Our target was tRNA-guanine transglycosylase from Limosilactobacillus, an enzyme that exchanges a base in transfer RNA. The site in question was a surface of loops and helices, where aromatic, aliphatic and proline side chains lay among several acidic ones.

This was the target sequence, which may be one domain of the protein: MSKKLTFQIKQQYRNMRVGTVTVNGRQLTTPAIVQTGSALTILTPTELKACGVQAIKQDAIDYWCDSQSGDLHDLLGWPGILVTSSGAERAYQWAKPRGRKQDGVSFHDPNSGQLKFYTPEAALTMQKELGTDISQGFARDDDYFAPVDDLNVAAEQTAGWLTAQPALAGDLAPVVGGGLKRVRQASQAAVPATVTGYSILGVGPDVPTAEQVRLLSELIDMLEPAKLRYLPTTGDFHQLVAMLLGGVDMIDSDLAGREAAMGNALVGLERLHLDRERFADDGHPLAERCSCPTCRAGVSRATIHHFLITGQPVGERYLLLHNLFAVNQLVAHVRSMIARKQVSDDLRKFAEQHDQ

And this was the starting design, an 82-residue minibinder: NLEELKKQIEAAYADVKAQAKQLKKETKALEAYLKKHGFNNDPDLKAQREEHRGKVQAAKDLLRKAKVKYRILIQKYEKALQ

Predicted structure:
């Protein structure tokens, strides 16, 4: 029996939408973070949900390389939405040029050293065996900054797979082509009408934010408006805000974990560097009136500072709980603004001022 | 001239790749430092931590400049194709 994955738009304002994704009895409200990075290895599913996490990301190639299968909801104890990536990006990064074949990609597994051959079919099958709620199609993609000819070759090969076997698109079909409108148009034209949405590739953190915004706007104009827009690329804080305001429905982020690993708390749109001496006797919570697990437990800035400088891992964990809650509260605030047909000047300026 | 602009774009692309590689190198060095020493406030370790942070920031700034140059050239190229 095939799963029933639906995306229903509830409100729109400019390019932004508030919507609901429903699949396998699970639901999330968009725009939403697809959680990635260290949070998935440090926090329990209960803690993830307490911080507002609705969806987590797993990469099929990790399980395929180890010949592991089985339902990841059961294995991980995760009750929310599971999004899987095909692993194509990493496979192509590992491959030498001669390993890039018509029907897949050969590479040496970086953990075992074994030569392996990975195909669009294998990637989709692996995602299904893992019990994914939302699968992604396999794509040959190139860096946003790749030469024009390389972008054309990657787009033509990806389109060829989708044309020959539309089922290989997965739930979210890849759209490639870097910054080139003509290549993006050709890529999206090969996407089957039956997909739930698009996985917008090649718009990573190395792309200038203004260019990310321009490209997203162009893509929205050419993509089917009722379809889900997924950006499977994590970026810095201002890039996350820029893409949310630009009209993505789902976006990867490991921001909360990255900042916690650096000793930072996210407070509003700013960072507190908790390892600095000025926090040694600061008895205030991380943020005023914050309901995150860390602040609700009464943990102060001074306490976190102490754990950081004495090398106690609980310091990073307190920061991660706070940061994860803060990021998800920001996304909820974005949903509220869309519903009210408003955009905060502070968020817009934050997204525009920082081109890191 | 489109051929000259295309050559400039390829050079700018190579520079972006080089600066991105340098940023990854400096970021990994900071991560390795933090894994080994954490946020220990020993004056020598604290100075090393701030030096790593400075190198990451400098690499970020150089990458940003390279990206801006590339973006400007791409915009000129696409405009010239119209």
């Amino acid at each position: 029996m095939s799963k029933k994955l639906t995306f229903q738009i509830k409100q729109q304002y400019r390019n932004m939408r508030v919507g609901t994704v429903t699949v396998n009895g699970r639901q999330l409200t968009t725009p939403a973070i697809v959680q990635t990075g260290s949070a998935l290895t440090i926090l329990t599913p209960t803690e993830l949900k307490a911080c507002g996490v609705q969806a987590i990301k797993q990469d099929a190639i990790d399980y395929w390389c180890d010949s592991q299968s089985g339902d990841l909801h059961d294995l991980l104890g995760w009750p929310g939405i599971l999004v899987t990536s095909s692993g194509a990006e990493r496979a192509y990064q590992w491959a030498k040029p001669r390993g890039r074949k018509q029907d897949g990609v050969s590479f040496h597994d970086p953990n075992s050293g074994q030569l392996k051959f990975y195909t669009p079919e294998a990637a989709l099958t692996m995602q299904k065996e893992l019990g994914t709620d939302i699968s992604q199609g396999f794509a040959r993609d190139d860096d946003y900054f790749a030469p024009v000819d390389d972008l054309n070759v990657a787009a033509e090969q990806t389109a060829g797979w989708l044309t020959a076997q539309p089922a290989l698109a997965g739930d979210l079909a890849p759209v490639v082509g870097g910054g080139l409108k003509r290549v993006r148009q050709a890529s999206q034209a090969a996407v089957p009408a039956t997909v739930t949405g698009y996985s917008i590739l090649g718009v990573g953190p190395d792309v200038p934010t203004a260019e990310q915004v321009r490209l997203l706007s162009e893509l929205i104009d050419m993509l089917e408006p009722a379809k889900l827009r997924y950006l499977p690329t994590t970026g810095d804080f201002h890039q996350l805000v820029a893409m949310l305001l630009g009209g993505v429905d789902m976006i990867d982020s490991d921001l909360a974990g990255r900042e916690a690993a650096m000793g930072n708390a996210l407070v509003g749109l700013e960072r507190l560097h908790l390892d600095r001496e000025r926090f040694a006797d600061d008895g205030h919570p991380l943020a005023e009136r914050c309901s995150c697990p860390t602040c609700r437990a009464g943990v102060s800035r001074a306490t976190i500072h102490h754990f950081l400088i004495t090398g106690q891992p609980v310091g990073e964990r307190y920061l991660l709980l706070h940061n994860l809650f803060a990021v998800n509260q920001l996304v909820a605030h974005v949903r509220s603004m869309i519903a009210r047909k408003q955009v905060s000047d502070d968020l817009r300026k934050f997204a525009e001022q920082h081109d890191q | 001239n489109l051929e000259e602009l295309k050559k400039q774009i390829e050079a700018a692309y190579a520079d972006v790749k080089a600066q991105a590689k340098q940023l990854k190198k400096e970021t990994k060095a900071l991560e390795a430092y933090l894994k080994k020493h954490g946020f220990n406030n020993d004056p020598d370790l604290k100075a090393q931590r701030e030096e790593h942070r400075g190198k990451v920031q400098a690499a970020k700034d150089l990458l940003r400049k390279a990206k801006v140059k590339y973006r400007i050239l791409i915009q000129k190229y696409e405009k010239a194709l119209q």

The binder's first helix met the target loop from Phe145 to Pro147, as well as target Met262. Its connecting loop lay against target Met262, Asp275 and Leu308, and its second helix reached target Phe145, Asp206 and Pro208. Bear in mind that every structure and binding outcome here was computed, and none was measured.

The first mutant carried R53K and R71L, and following these substitutions it was predicted to bind about as strongly as before. Both were in the second helix. The binder's Arg53 had formed a salt bridge with target Asp275, which the shorter lysine only grazed. Its Arg71 had brushed target Pro208, Ala210 and Glu211, and leucine found no lasting partner. The starting sequence remained the working design, by which I mean the best so far.

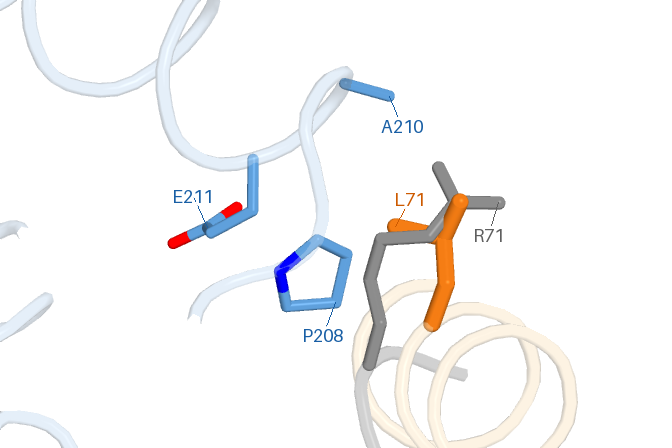
R71L is shown near target Pro208, Ala210 and Glu211, with the old side chain in gray, the new one in orange and the target's residues in blue. The close-ups each come from a single predicted structure, whose polar contacts are dashed; a bond that most other predictions lack is treated as absent in the text.

K67I, also in the second helix, came out as neutral for predicted binding. The lysine had rested against target Phe145, Asp206 and Pro208 and hydrogen-bonded to the Asp206 backbone. Isoleucine kept only Pro208, so the contacts did not explain why there was no apparent cost. The substitution was set aside.

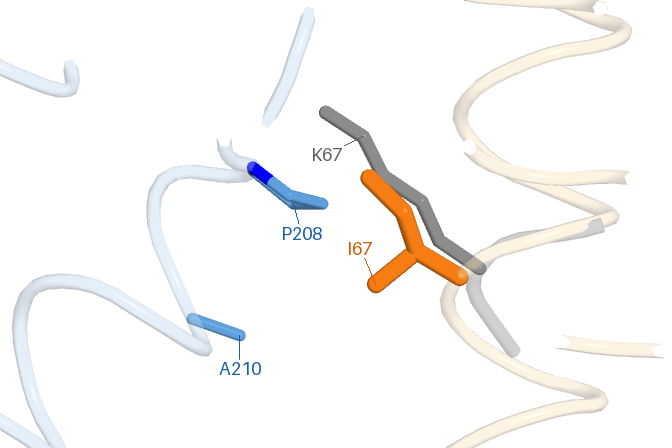
K67I is shown with target Pro208 and Ala210, the old binder laid onto the new pose.

Next, N41Q with R71L was computed against the working design, and the outcome was positive for binding. In the binder's loop, Asn41 had hydrogen-bonded to target Glu277, whereas the longer glutamine lay against target Ile309. And this time the binder's Leu71 settled onto target Pro208 and Glu211, which arginine had only skimmed. Leucine suits a proline ring, but it had brought no gain alongside R53K, so the credit belongs to the pair. Both were carried forward.

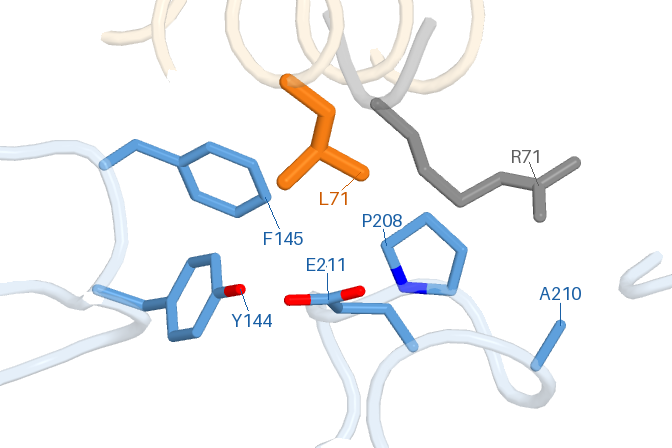
R71L is shown among target Tyr144, Phe145, Pro208, Ala210 and Glu211.

F39G with I74T, compared with the working design, was predicted to reduce affinity sharply. Phe39, in the binder's loop, had nestled among target Met262, Gly263, Asp275 and Leu308, while Ile74, in its second helix, just reached target Val148 and Leu180. The mutant could not be placed reliably on the target. Both substitutions removed nonpolar surface, and glycine may also have loosened the loop. Neither was kept.

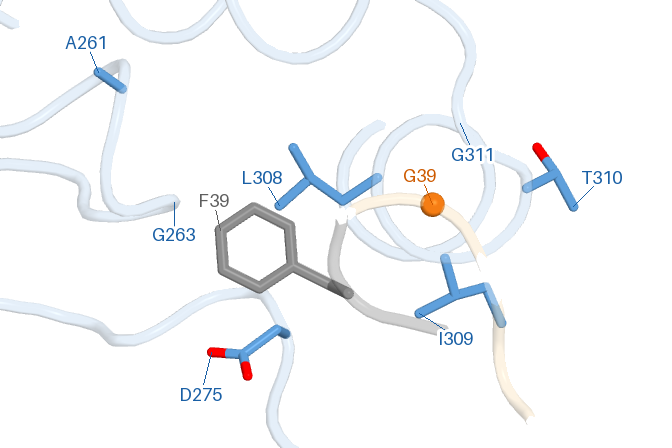
F39G is laid onto the earlier design's pose, near target Gly263, Asp275, Leu308 and Ile309.

The V16F mutant behaved in the prediction as a compromised binder. Val16, in the binder's first helix, had touched target Phe145, but phenylalanine lay against target Asp206, Val207 and Pro208 instead. The ring was perhaps too bulky for the space that valine filled, and valine stayed.

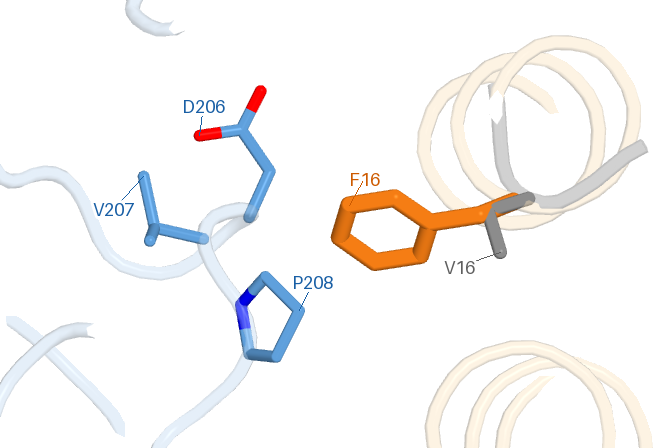
V16F is shown with target Asp206, Val207 and Pro208, the old binder laid onto the new pose.

Following K6V and F39N, the binder was expected to bind far more weakly. The first removed a salt bridge from the binder's first helix to target Asp149. The second put a small polar amide where a ring had covered target Met262 and Leu308. No dependable binding arrangement emerged, and either loss could have been responsible. The pair was dropped.

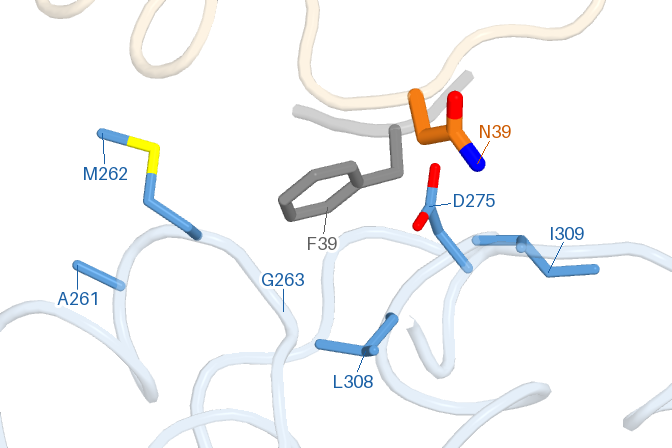
F39N is laid onto the earlier design's pose, near target Met262, Gly263, Asp275 and Leu308.

L34R with I74M was favorable for predicted binding. In the binder's first helix, Arg34 leaned on target Met262 as leucine had, something arginine's hydrocarbon stem allows. The binder's Met74 made full contact with target Val148 and Leu180, plausibly because it reaches farther than isoleucine. Elsewhere, binder Lys6 picked up target Val148, binder Tyr13 picked up target Asp143, and binder Arg64 hydrogen-bonded to the backbone of target Gln356. Both substitutions entered the working design, their separate shares unknown.

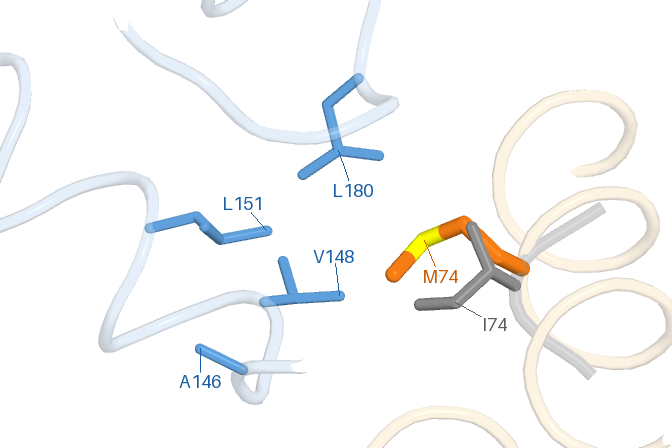
I74M is shown with target Ala146, Val148, Leu151 and Leu180.

When R34Y with F39M was computed against this new working design, the outcome was flat for binding. Neither new side chain held a stable contact, so both grips on the target's Met262 region went. The binder's Gln41, Arg64 and Lys67 also let go of target Ile309, Gln356 and Asp206, respectively, while its Glu78 gained target Lys181. The contacts did not explain how so much loss was tolerated. The working design stood.

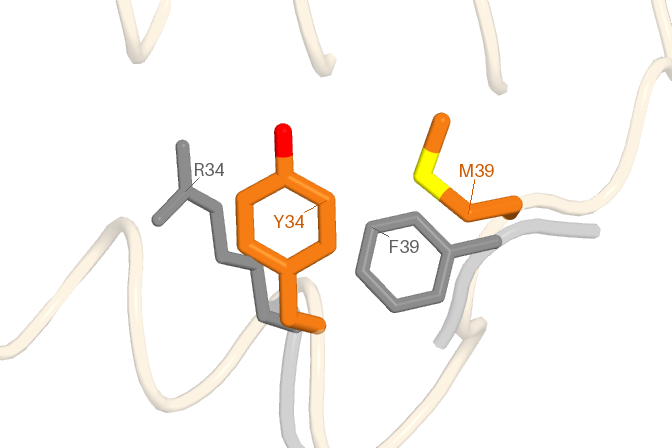
F39M and R34Y are shown with the old binder laid onto the new pose, and no target residue close enough to draw.

E10R, in the first helix, was predicted to enhance affinity for the target. The glutamate had touched target Pro147 while holding its negative charge close to target Asp149. Arginine kept the proline contact and formed a salt bridge with target Asp150. Relief of repulsion, the new attraction or both could account for the gain, and the substitution was adopted.

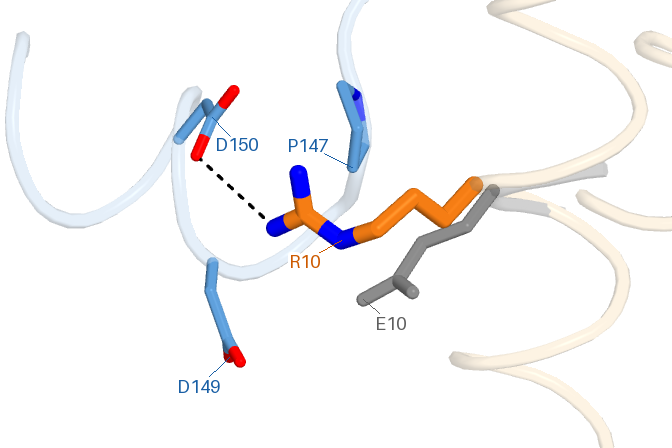
E10R is shown with target Pro147, Asp149 and Asp150.

The L71S mutant was modelled as a severely compromised binder. By then the binder's Leu71 lay against target Tyr144 and Pro208, and serine managed only a glancing touch on the proline. With nothing else changed, this suggested that a small polar group could not replace leucine's cover of those rings. Leucine was retained.

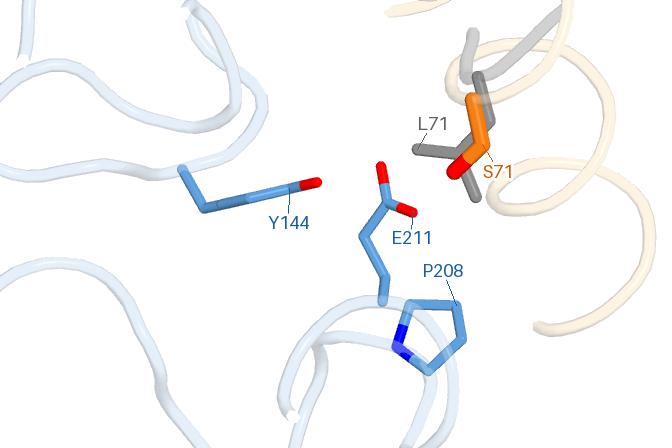
L71S is shown with target Tyr144, Pro208 and Glu211.

Then K67I came up again, and following it the binder was predicted to bind more strongly. Lysine's hydrogen bond to the backbone of target Asp206 went, but isoleucine kept contact with target Phe145 and Asp206 and added Pro208. Binder Leu63 also gained target Asp206, and binder Tyr70 hydrogen-bonded to the backbone of target Phe145. Binder Leu71 traded target Tyr144 for Glu211, and binder Lys6 left target Val148. Why was the same substitution neutral earlier? The surroundings had changed, and perhaps Leu71, one helical turn away, now helped to form a continuous nonpolar face. This time it was carried forward.

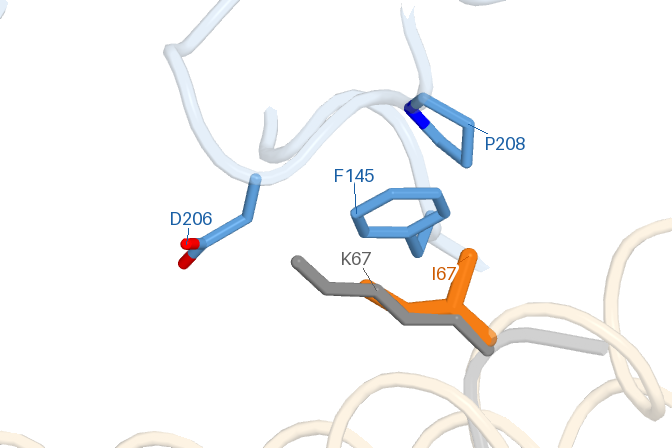
K67I is shown with target Phe145, Asp206 and Pro208.

F39L with Y77F was unfavorable for computed binding. The binder's Leu39 still reached target Asp275 and Leu308 but lost Met262 and Gly263. At position 77, in the second helix, either ring rested on target Val148. The visible loss was therefore in the loop, although a greater one had been tolerated in the F39M mutant, and the missing tyrosine hydroxyl may have mattered too. Neither substitution was kept.

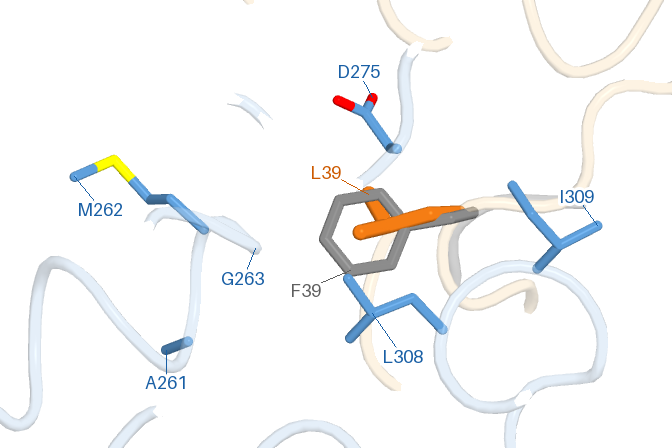
F39L is shown with target Met262, Gly263, Asp275 and Leu308.

Computed against the working design, Y13F left binding about level. Both rings, projecting from the first helix, lay along target Asp143, Phe145, Ala146 and Pro147, which suggested that the hydroxyl was dispensable. Binder Tyr70 lost its hydrogen bond to the backbone of target Phe145 without evident cost. The working design kept its tyrosine.

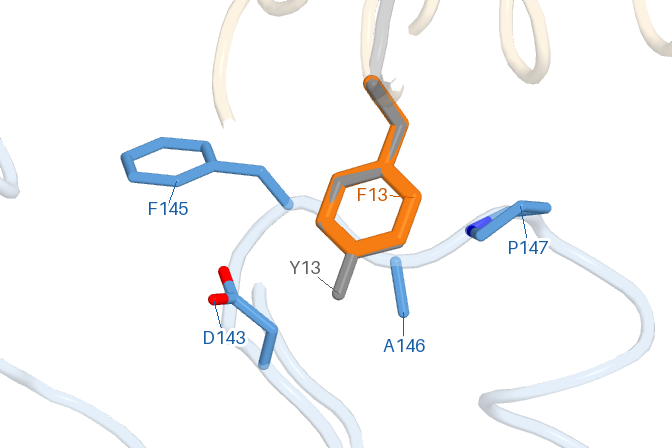
Y13F is shown with target Asp143, Phe145, Ala146 and Pro147.

Y70I with E78M, both in the second helix, was predicted to reduce affinity greatly. The tyrosine had pressed against target Phe145 and hydrogen-bonded to the backbone from Tyr144 to Ala146. The glutamate had touched target Leu180 and hydrogen-bonded to the backbone of Lys181. Neither replacement kept a lasting contact, the binder shifted, and its Met74 came away from target Val148 and Leu180. Those hydrogen bonds may have held the helix in register, though I cannot say which residue mattered more. The pair was discarded.

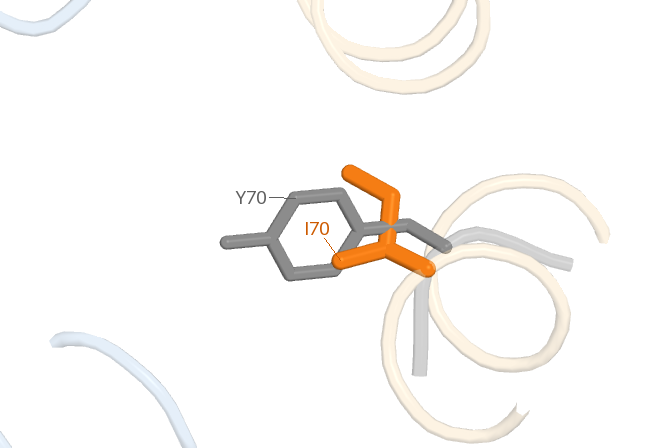
Y70I is shown with the old binder laid onto the new pose, and no target residue near enough to draw.

The mutant with R10I and R34K behaved, in the prediction, about like the working design. The binder's Ile10 kept target Pro147 but gave up the salt bridge to Asp150, and its Lys34 only brushed target Ala261 and Met262, where arginine had rested on the methionine. This hinted that the earlier gain at position 10 owed more to removing a negative charge than to adding a positive one. The pair was not adopted.

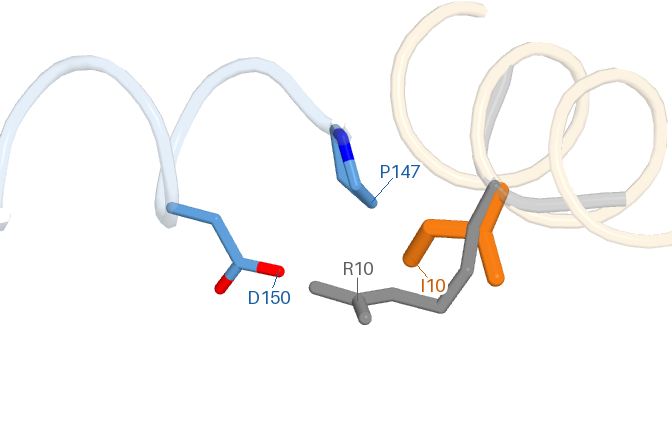
R10I is shown with target Pro147 and Asp150.

So the best design overall carried E10R, L34R, N41Q, K67I, R71L and I74M. It was predicted to bind far better than the starting design, and its interface was modelled with confidence.

Here is its sequence: NLEELKKQIRAAYADVKAQAKQLKKETKALEAYRKKHGFNQDPDLKAQREEHRGKVQAAKDLLRKAIVKYLILMQKYEKALQ

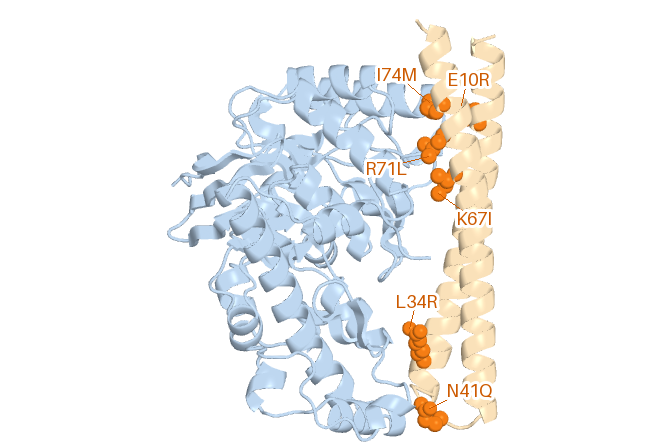
The whole final complex is shown with the target in pale blue, the binder in pale orange and the side chains that differ from the start as orange spheres.

What, then, did this target want? The predictions favored a nonpolar face on the binder's second helix, with Ile67 and Leu71 around target Pro208 and, on the evidence of a paired substitution, Met74 reaching target Val148 and Leu180. They also favored keeping binder Tyr70 and Glu78, whose polar groups bonded to the target's backbone. On the first helix, they favored an aromatic ring at position 13, a compact side chain at 16, and no negative charge at 10, beside target Asp149 and Asp150. In the binder's loop, Gln41 belonged to a favorable pair, and Phe39 was the safest choice against target Met262 and Leu308, although it was never changed alone and one mutant with methionine there held level.

The predictions argued against a small polar residue at binder position 71, a bulky ring at 16, small replacements at 39, and removing the hydrogen-bonding groups at 70 and 78 together. They also favored giving a neutral substitution another try once its neighbors had changed.